A helical surface that sets acidic side chains beside greasy ones poses a mixed problem: a binder must cover the apolar part without stranding the polar groups around it. Such a surface belongs to an ABM domain-containing protein from Chloroflexota, the target here, and the binder is a nanobody. The structures and the effects of every edit below are computed, inferred from a prediction model's own judgement of the interface, and none is measured. Whether any of these designs binds in reality is unknown.

Target sequence: MPIYKTARFQVREDAIEIAKVAIETFVATVKAKEPKTLYYTSWQERDGPSRFLHHFAFEDEVAEQFHRETEWVQEFVSILYPTLVSDGVEFIDYIAVATTQR

Starting nanobody, the first parent sequence: QVQLVESGGGLVQAGGSLRLSCTASGYTLSDLGLAWYRQAPGKERELVAAISLRGTTAYADSVKGRFTISRDNTKNTVSLQMDSLKPEDTAVYYCNAFYFDLRTYTLESFWGQGTQVTVSS

This is the structural model for those sequences.
Amino acid sequence: MPIYKTARFQVREDAIEIAKVAIETFVATVKAKEPKTLYYTSWQERDGPSRFLHHFAFEDEVAEQFHRETEWVQEFVSILYPTLVSDGVEFIDYIAVATTQR
Amino acid sequence: QVQLVESGGGLVQAGGSLRLSCTASGYTLSDLGLAWYRQAPGKERELVAAISLRGTTAYADSVKGRFTISRDNTKNTVSLQMDSLKPEDTAVYYCNAFYFDLRTYTLESFWGQGTQVTVSS
């Protein structure tokens, strides 16, 4: 059963470009090395550019566990977390209701 | 359990240099993200520099080009080379080590006691 998650966070204004470069590198690595991560999308708010939403999904719990244990996730975390304001990252799990995706 | 001890602070004239060092005991730093923060009187603690597990660095705009963060996992240390120092760099500097536990979605963070850096004009 697929696992759907979001991660929501806010980056310090003087670190937005650092965070974006790290996100781009991370997402490219996920695309190349995690065939069972169904998608990983990063959105930056248009009117609040320090705020980000990651929306991602795994094929199953085994795929999620693989993702959690990779060296590139820990590398990404070690770059991203110093760039955040003090509120940290909010993770939420979802159940799919409907989608237009084919 | 994890103890971080900073050293290398002190008084220096503007334009001078200092090298801060932070050594860990009770844990190895190789698995941790590492950063230096500073806090001037009456201000919030702010990020100065960070270094990732693989050595990617990030710097606050106010110190970029003047400060260099490095890590030496064999000596269990993180360092901050501070060149071209200015009076506005005066602060207590804190070593920080952290990891994010993805099983529990919690951040574990460890801080040193801080070392004073004073830059006179």

Both chains are numbered sequentially from their first residue, so the nanobody numbers follow no antibody scheme. On the target, E71, Q74, E75, S78 and I79 lie along helical surface, with V73, V77, Y81 and P82 close by and F91 on a strand. In the starting model, the binder's CDR2 runs over E75, S78 and I79, while its CDR3 places F98, F100, Y105 and L107 against the apolar patch. Each design below alters the current parent sequence, which changes only when stated.

The first design combines S52D and L53I in CDR2 with L107A in CDR3. In the parent sequence, S52 hydrogen-bonds to the target's E75 and packs against S78 and I79; L53 leans on Q74 and makes backbone hydrogen bonds to E75 and S78; L107 rests on Y81. Under S52D, L53I and L107A, binding to the target is predicted to be far worse. The model finds no placement it trusts, so there are no new contacts to read. One likely contributor is charge, since D52 would bring an acid towards the acidic E75, but the three edits are not separated. The parent sequence stays.

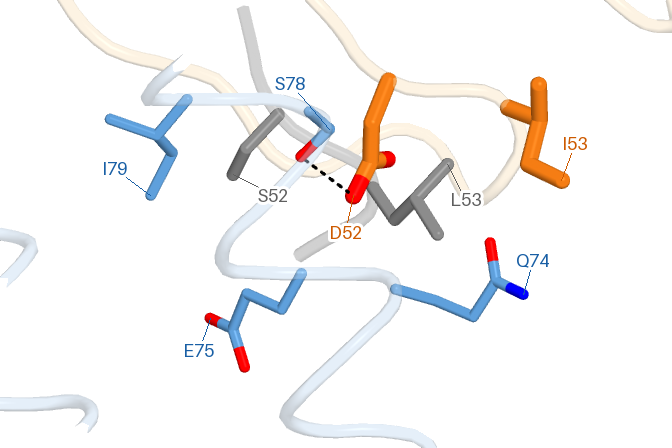
Close-up of S52D and L53I near the target's Q74, E75, S78 and I79, with the old side chains in gray, the new ones in orange and the target's residues in blue. These views use one predicted model apiece and draw its polar contacts as dashes; some don't hold up in repeat predictions, and the text doesn't count them.

The next design makes one edit, L53P, at the CDR2 position that packs on the target's Q74 and hydrogen-bonds through its backbone to E75 and S78. Predicted affinity after L53P stands above that of the parent sequence. The contacts do not explain this: P53 only grazes E75 and S78, and the neighbouring T56 gives up its packing on I79. Proline does stiffen a backbone, which may help the loop hold its shape. L53P is carried forward into the new parent sequence.

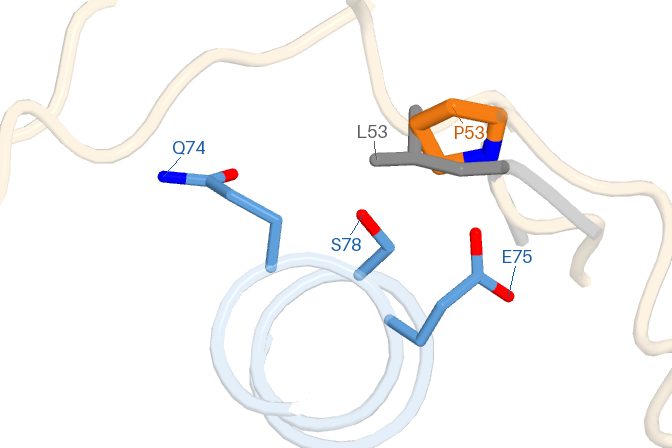
Close-up of L53P beside the target's Q74, E75 and S78.

A50N and S52R come next, both in CDR2. A50 packs on the target's P82, and S52 hydrogen-bonds to E75 while touching I79. Relative to the parent sequence, A50N and S52R together make the modelled interaction with the target far weaker. No reliable pose emerges. Both new side chains are larger than the ones they replace, and arginine much larger, so crowding is a plausible cause, though the pair cannot be divided. The parent sequence is kept.

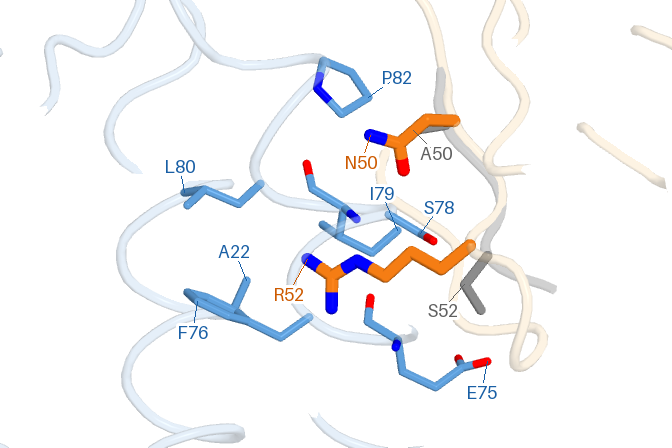
Close-up of S52R and A50N, laid onto the earlier design's pose, near the target's A22, E75, F76, S78, I79, L80 and P82.

The following design joins S52V and G55Q in CDR2 to Y105W in CDR3. S52 has the contacts just described, G55 has no steady contact with the target, and Y105 hydrogen-bonds to E64 and packs on R68 and F91. If we introduce S52V, G55Q and Y105W, what we will see, by prediction, is much looser binding. The model again cannot settle the complex. Valine has no side-chain group to hydrogen-bond with E75, which may matter, but the blame cannot be assigned. The parent sequence does not change.

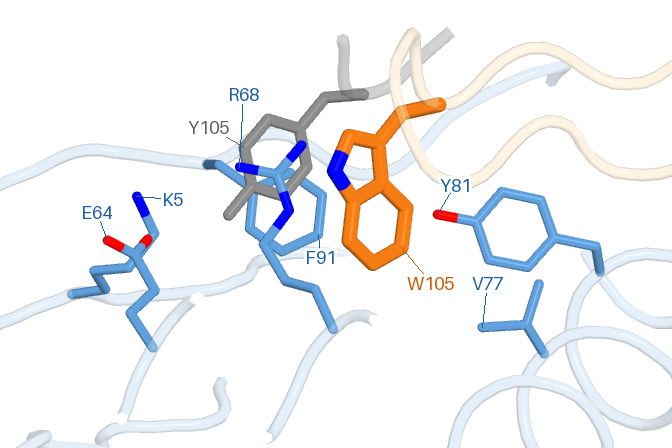
Close-up of Y105W with the target's K5, E64, R68, V77, Y81 and F91.

A50M in CDR2 is then combined with Y99E and Y105S in CDR3. A50 sits on the target's P82, Y99 makes only slight contact with Q74, and Y105 reaches E64, R68 and F91 as before. Under A50M, Y99E and Y105S, binding to the target is predicted to be far worse. No dependable pose is available. Serine removes the aromatic ring that faces F91, a likely loss, although the other two edits may contribute. The parent sequence remains in place.

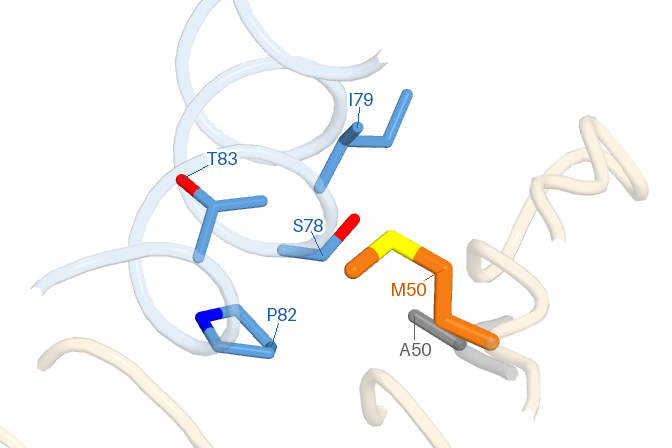
Close-up of A50M near the target's S78, I79, P82 and T83.

R54L in CDR2 is paired with L107V in CDR3. R54 forms a salt bridge with the target's E71, packs on E75 and hydrogen-bonds to it through the backbone; L107 packs on Y81 and D87. Predicted affinity after R54L and L107V stands above that of the parent sequence. L54 keeps the backbone hydrogen bond and lies against E71 and E75, V107 stays on Y81 but leaves D87, and the binder's L102 now packs on Q74. With a salt bridge lost, the contacts alone do not account for the gain, and the two edits share the credit. Both are carried forward.

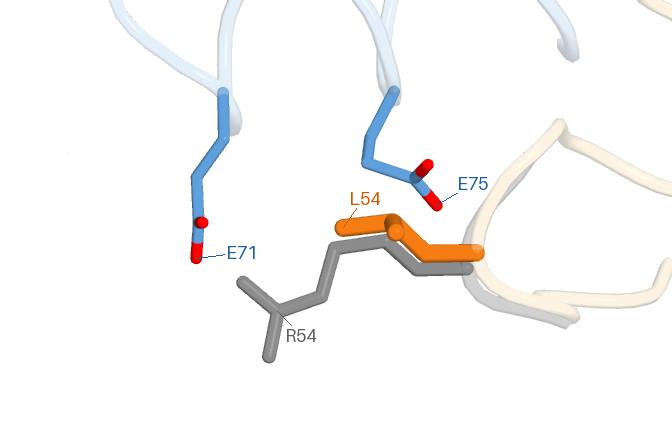
Close-up of R54L beside the target's E71 and E75.

S52L in CDR2 and R103G in CDR3 are tested on this new parent sequence. S52 hydrogen-bonds to and packs on the target's E75, and R103 lies at the edge of R68. Relative to the parent sequence, S52L and R103G make the modelled interaction with the target far weaker. The model offers no trustworthy placement. Leucine, like valine, cannot replace the serine's side-chain hydrogen bond, which is one probable cost. The parent sequence is retained.

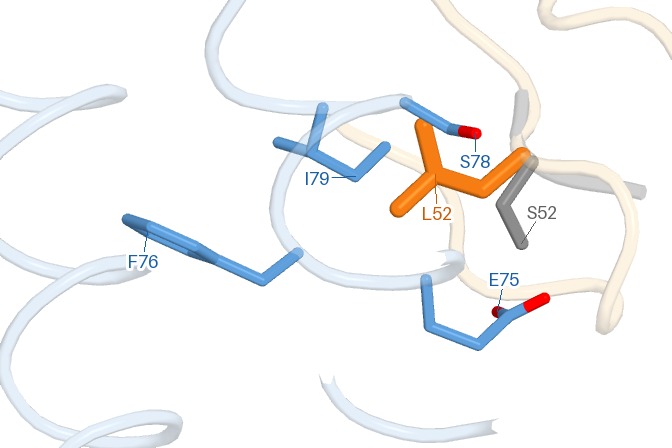
Close-up of S52L, laid onto the earlier design's pose, near the target's E75, F76, S78 and I79.

Y59F changes a CDR2 residue at the rim, where Y59 makes faint contact with the target's I18. If we introduce Y59F, what we will see is a prediction of steady binding, about level with the parent sequence. F59 touches I18 just as lightly. The missing hydroxyl probably has no partner on the target to lose. With nothing gained, the parent sequence stands.

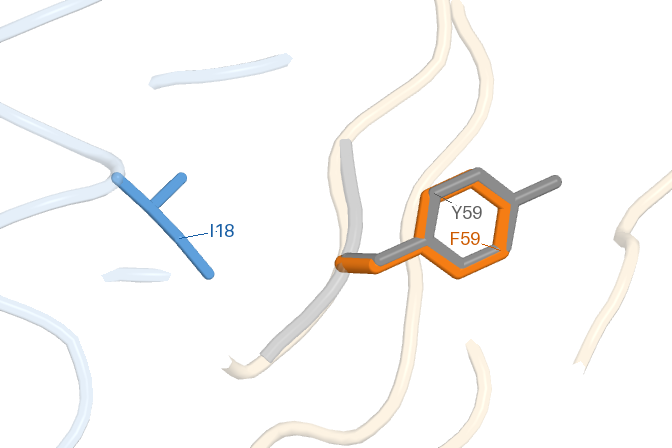
Close-up of Y59F beside the target's I18.

P53N returns to the CDR2 position where P53 brushes the target's E75 and S78. Under P53N, binding to the target is predicted to be worse. N53 gains a hydrogen bond to S78, yet its neighbour L54 loses both its packing on E71 and its backbone hydrogen bond to E75. The new polar contact probably does not repay what the adjacent residue gives up. The parent sequence is unchanged.

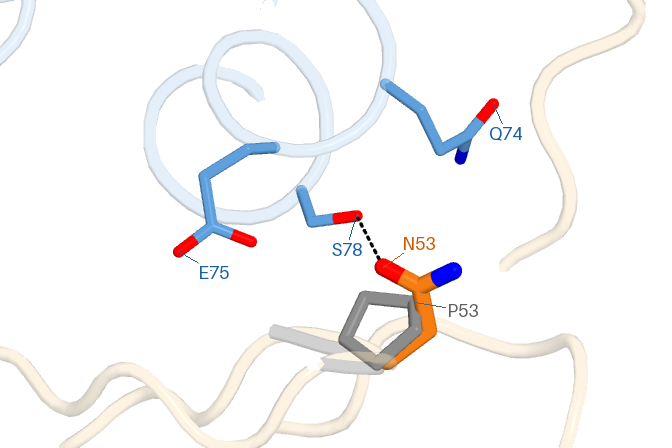
Close-up of P53N near the target's Q74, E75 and S78.

Y105W is now made alone in CDR3, where Y105 hydrogen-bonds to the target's R68 and packs on R68 and F91. Predicted affinity after Y105W stands about level with that of the parent sequence. W105 keeps its packing on F91 but loses the contacts with R68. An aromatic ring against F91 seems to be enough here, whichever of the two residues supplies it. The edit is not carried forward.

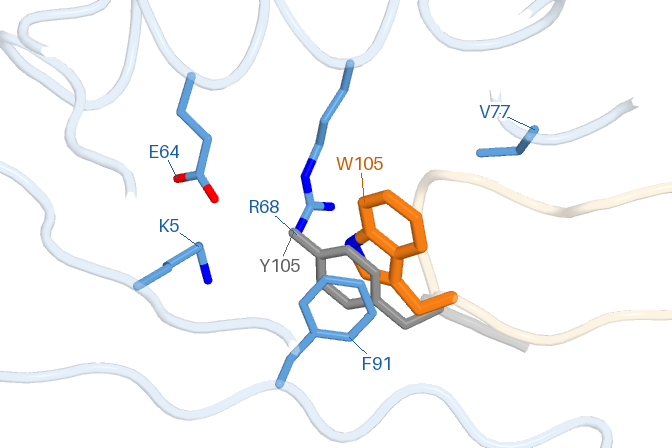
Close-up of Y105W with the target's K5, E64, R68, V77 and F91.

T56V removes a hydroxyl from CDR2, where T56 hydrogen-bonds to the target's E75. Relative to the parent sequence, T56V makes the modelled interaction with the target weaker. V56 only skims E75 and I79, and L54 no longer packs on E71, while F98 picks up V77. Threonine and valine are close in size, so the lost hydrogen bond is the likeliest cause. The parent sequence is kept.

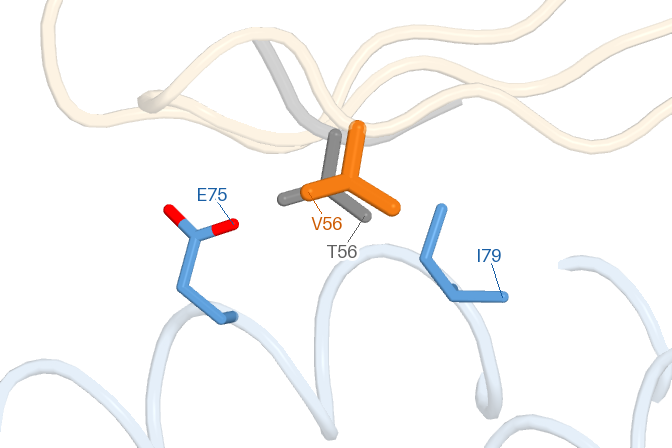
Close-up of T56V beside the target's E75 and I79.

F100L and Y105G are both in CDR3. F100 packs on the target's V77, and Y105 holds R68 and F91. If we introduce F100L and Y105G, what we will see, by prediction, is looser binding. L100 still packs on V77 and adds Y81, whereas G105 has no steady contact. The missing side chain at 105 is the more likely weakness, though the pair is not separated. The parent sequence stays.

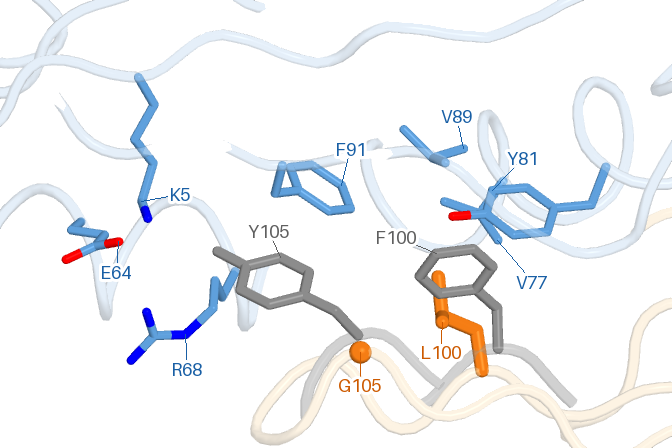
Close-up of F100L and Y105G near the target's K5, E64, R68, V77, Y81, V89 and F91.

F98L, L102G and Y105W alter CDR3 together. F98 packs on the target's S78, Y81 and P82, L102 on V73 and Q74, and Y105 on R68 and F91, with a hydrogen bond to R68. Under F98L, L102G and Y105W, binding to the target is predicted to be better. L98 moves to V77 and Y81, G102 makes a backbone hydrogen bond to R68, and W105 packs on R68, V73, V77 and F91 and hydrogen-bonds to Y81. Elsewhere, D31 gains a backbone hydrogen bond to Q74, P53 packs on Q74 and F100 on V73, while A35 and A50 leave P82. Since Y105W alone is neutral in this same parent sequence, the gain needs at least one of the other edits; less bulk at 102 may give the tryptophan room. All three are carried forward.

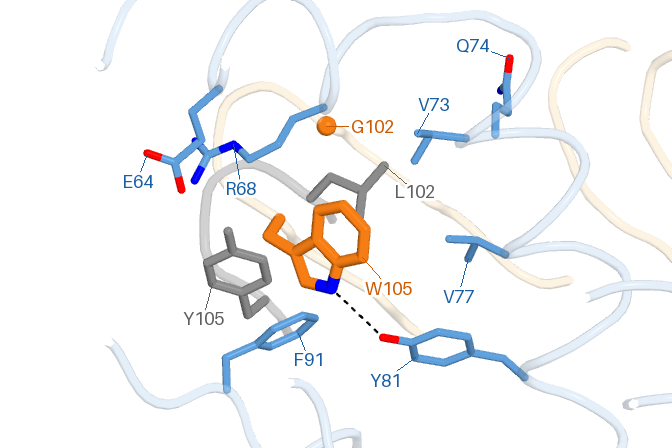
Close-up of Y105W and L102G with the target's E64, R68, V73, Q74, V77, Y81 and F91.

P53K and T56L in CDR2 are combined with L98H in CDR3. P53 packs on the target's Q74, T56 hydrogen-bonds to E75, and L98 packs on V77 and Y81. Predicted affinity after P53K, T56L and L98H stands far below that of the parent sequence. K53 makes backbone hydrogen bonds to E75 and S78, L56 packs on I79, and H98 hydrogen-bonds to the backbone of S78 while packing on S78, Y81 and P82. A35 and A50 regain P82 and L47 reaches R12, but D31 loses Q74 and Y37 loses P82. L56 cannot keep the threonine's hydrogen bond, a likely part of the cost. The parent sequence remains.

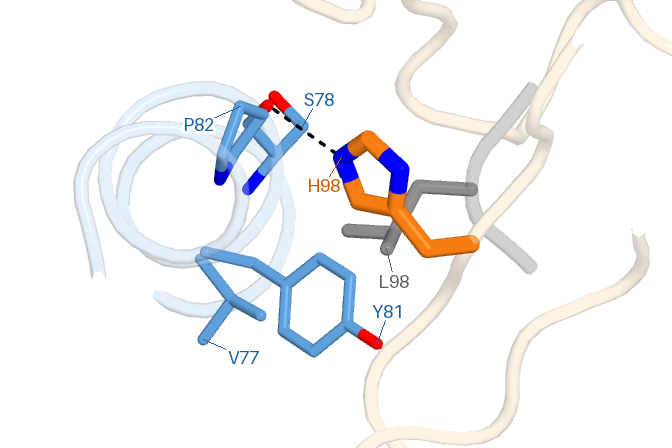
Close-up of L98H near the target's V77, S78, Y81 and P82.

G33H in CDR1 joins W105E and V107T in CDR3. G33 scarcely meets the target's S78, W105 packs on R68, V73, V77 and F91 and hydrogen-bonds to Y81, and V107 packs on Y81. Relative to the parent sequence, G33H, W105E and V107T make the modelled interaction with the target far weaker. The complex has no pose worth reading. A charged glutamate suits V73, V77 and F91 poorly, which probably contributes. The parent sequence is not replaced.

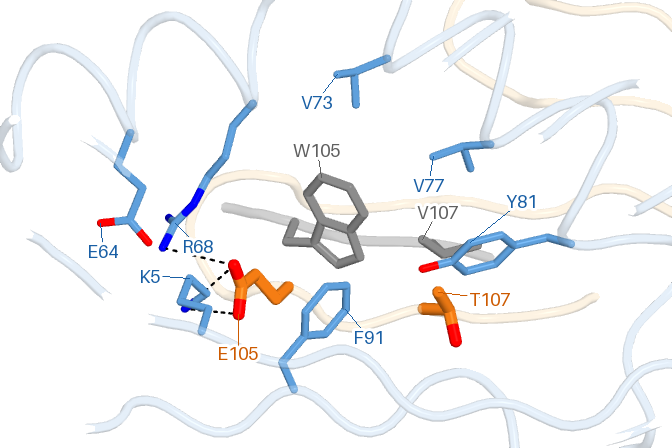
Close-up of W105E and V107T with the target's K5, E64, R68, V73, V77, Y81 and F91.

P53T in CDR2 is made with G102L and V107L in CDR3. P53 packs on the target's Q74, G102 makes a backbone hydrogen bond to R68, and V107 packs on Y81. If we introduce P53T, G102L and V107L, what we will see, by prediction, is much looser binding. No pose is reliable enough to show why. Leucine occupies both 102 and 107 in the starting nanobody, so it is not excluded there in every context; beside W105 its extra bulk may be harder to fit. The parent sequence holds.

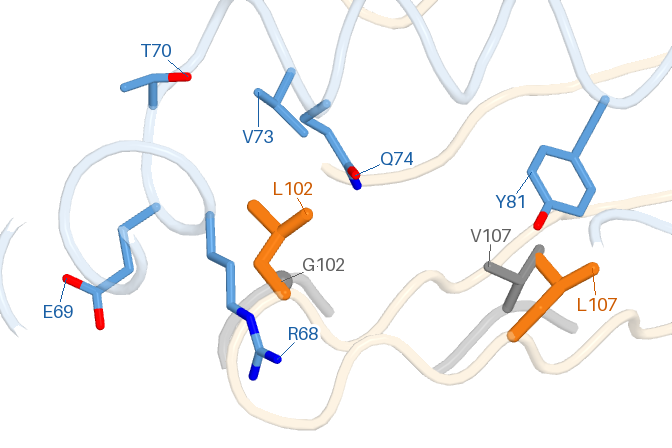
Close-up of G102L and V107L near the target's R68, E69, T70, V73, Q74 and Y81.

P53N and L54I in CDR2 are combined with R103K in CDR3. P53 packs on the target's Q74, L54 packs on E75 and hydrogen-bonds to it through the backbone, and R103 packs on E69 with a backbone hydrogen bond to R68. Under P53N, L54I and R103K, binding to the target is predicted to be far worse. N53 still packs on Q74, I54 on E75 and K103 on E69, but the backbone hydrogen bonds from 54 and 103 vanish, as does the one from S52 to E75. Losing these polar contacts together is the probable cost, since K103 preserves the positive charge. The parent sequence is unchanged.

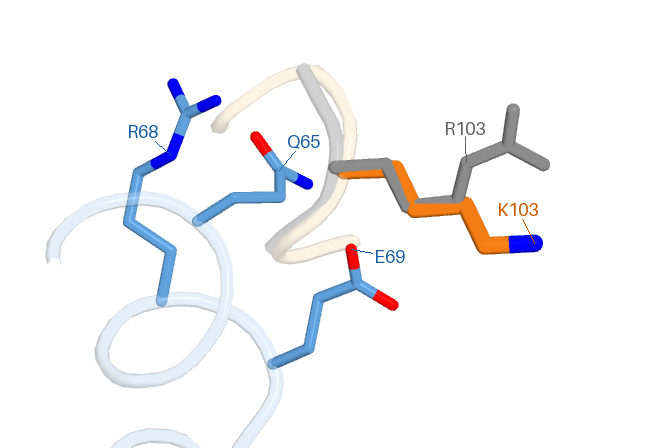
Close-up of R103K beside the target's Q65, R68 and E69.

The best design overall is therefore the parent sequence set by F98L, L102G and Y105W, which also carries L53P, R54L and L107V. Its predicted binding is far better than that of the starting nanobody, and its modelled interface is confident.

Final nanobody: QVQLVESGGGLVQAGGSLRLSCTASGYTLSDLGLAWYRQAPGKERELVAAISPLGTTAYADSVKGRFTISRDNTKNTVSLQMDSLKPEDTAVYYCNALYFDGRTWTVESFWGQGTQVTVSS

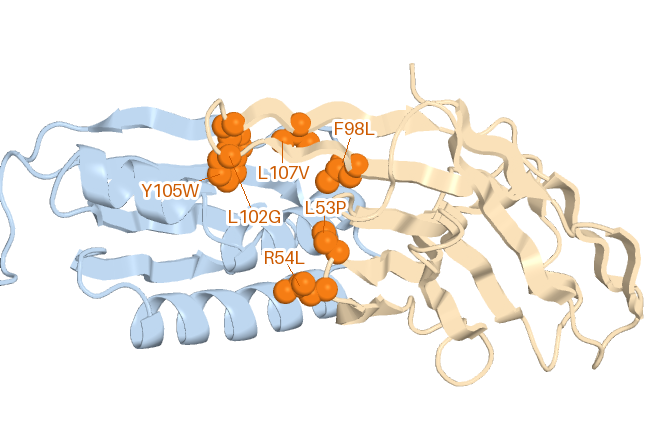
The whole final complex, with the target in pale blue, the binder in pale orange and the side chains that differ from the start as orange spheres.

What this target wants, as far as the predictions go, is a binder that treats the two halves of the site differently. Over the target's E75, CDR2 is favored with small hydroxyl side chains. T56 has the clearest support, because T56V alone is worse; S52 is never tested alone, but every design that replaces it, with D, R, V or L, falls far behind. Proline is favored at 53 over leucine and asparagine, each in a single-edit comparison, and leucine at 54 serves without a salt bridge to E71. Against the target's V73, V77, Y81 and F91, CDR3 is favored with apolar or aromatic side chains: leucine at 98, phenylalanine at 100, valine at 107 and a large aromatic at 105. Tyrosine and tryptophan are equal at 105 when swapped alone, while the designs with serine, glycine or glutamate there all do worse, always alongside other edits. Glycine at 102 goes with the tryptophan in the best design, though its own share is unknown. The predictions advise against an acid facing E75, a charge within the apolar patch, and trading a hydrogen bond to E75 for a greasy side chain.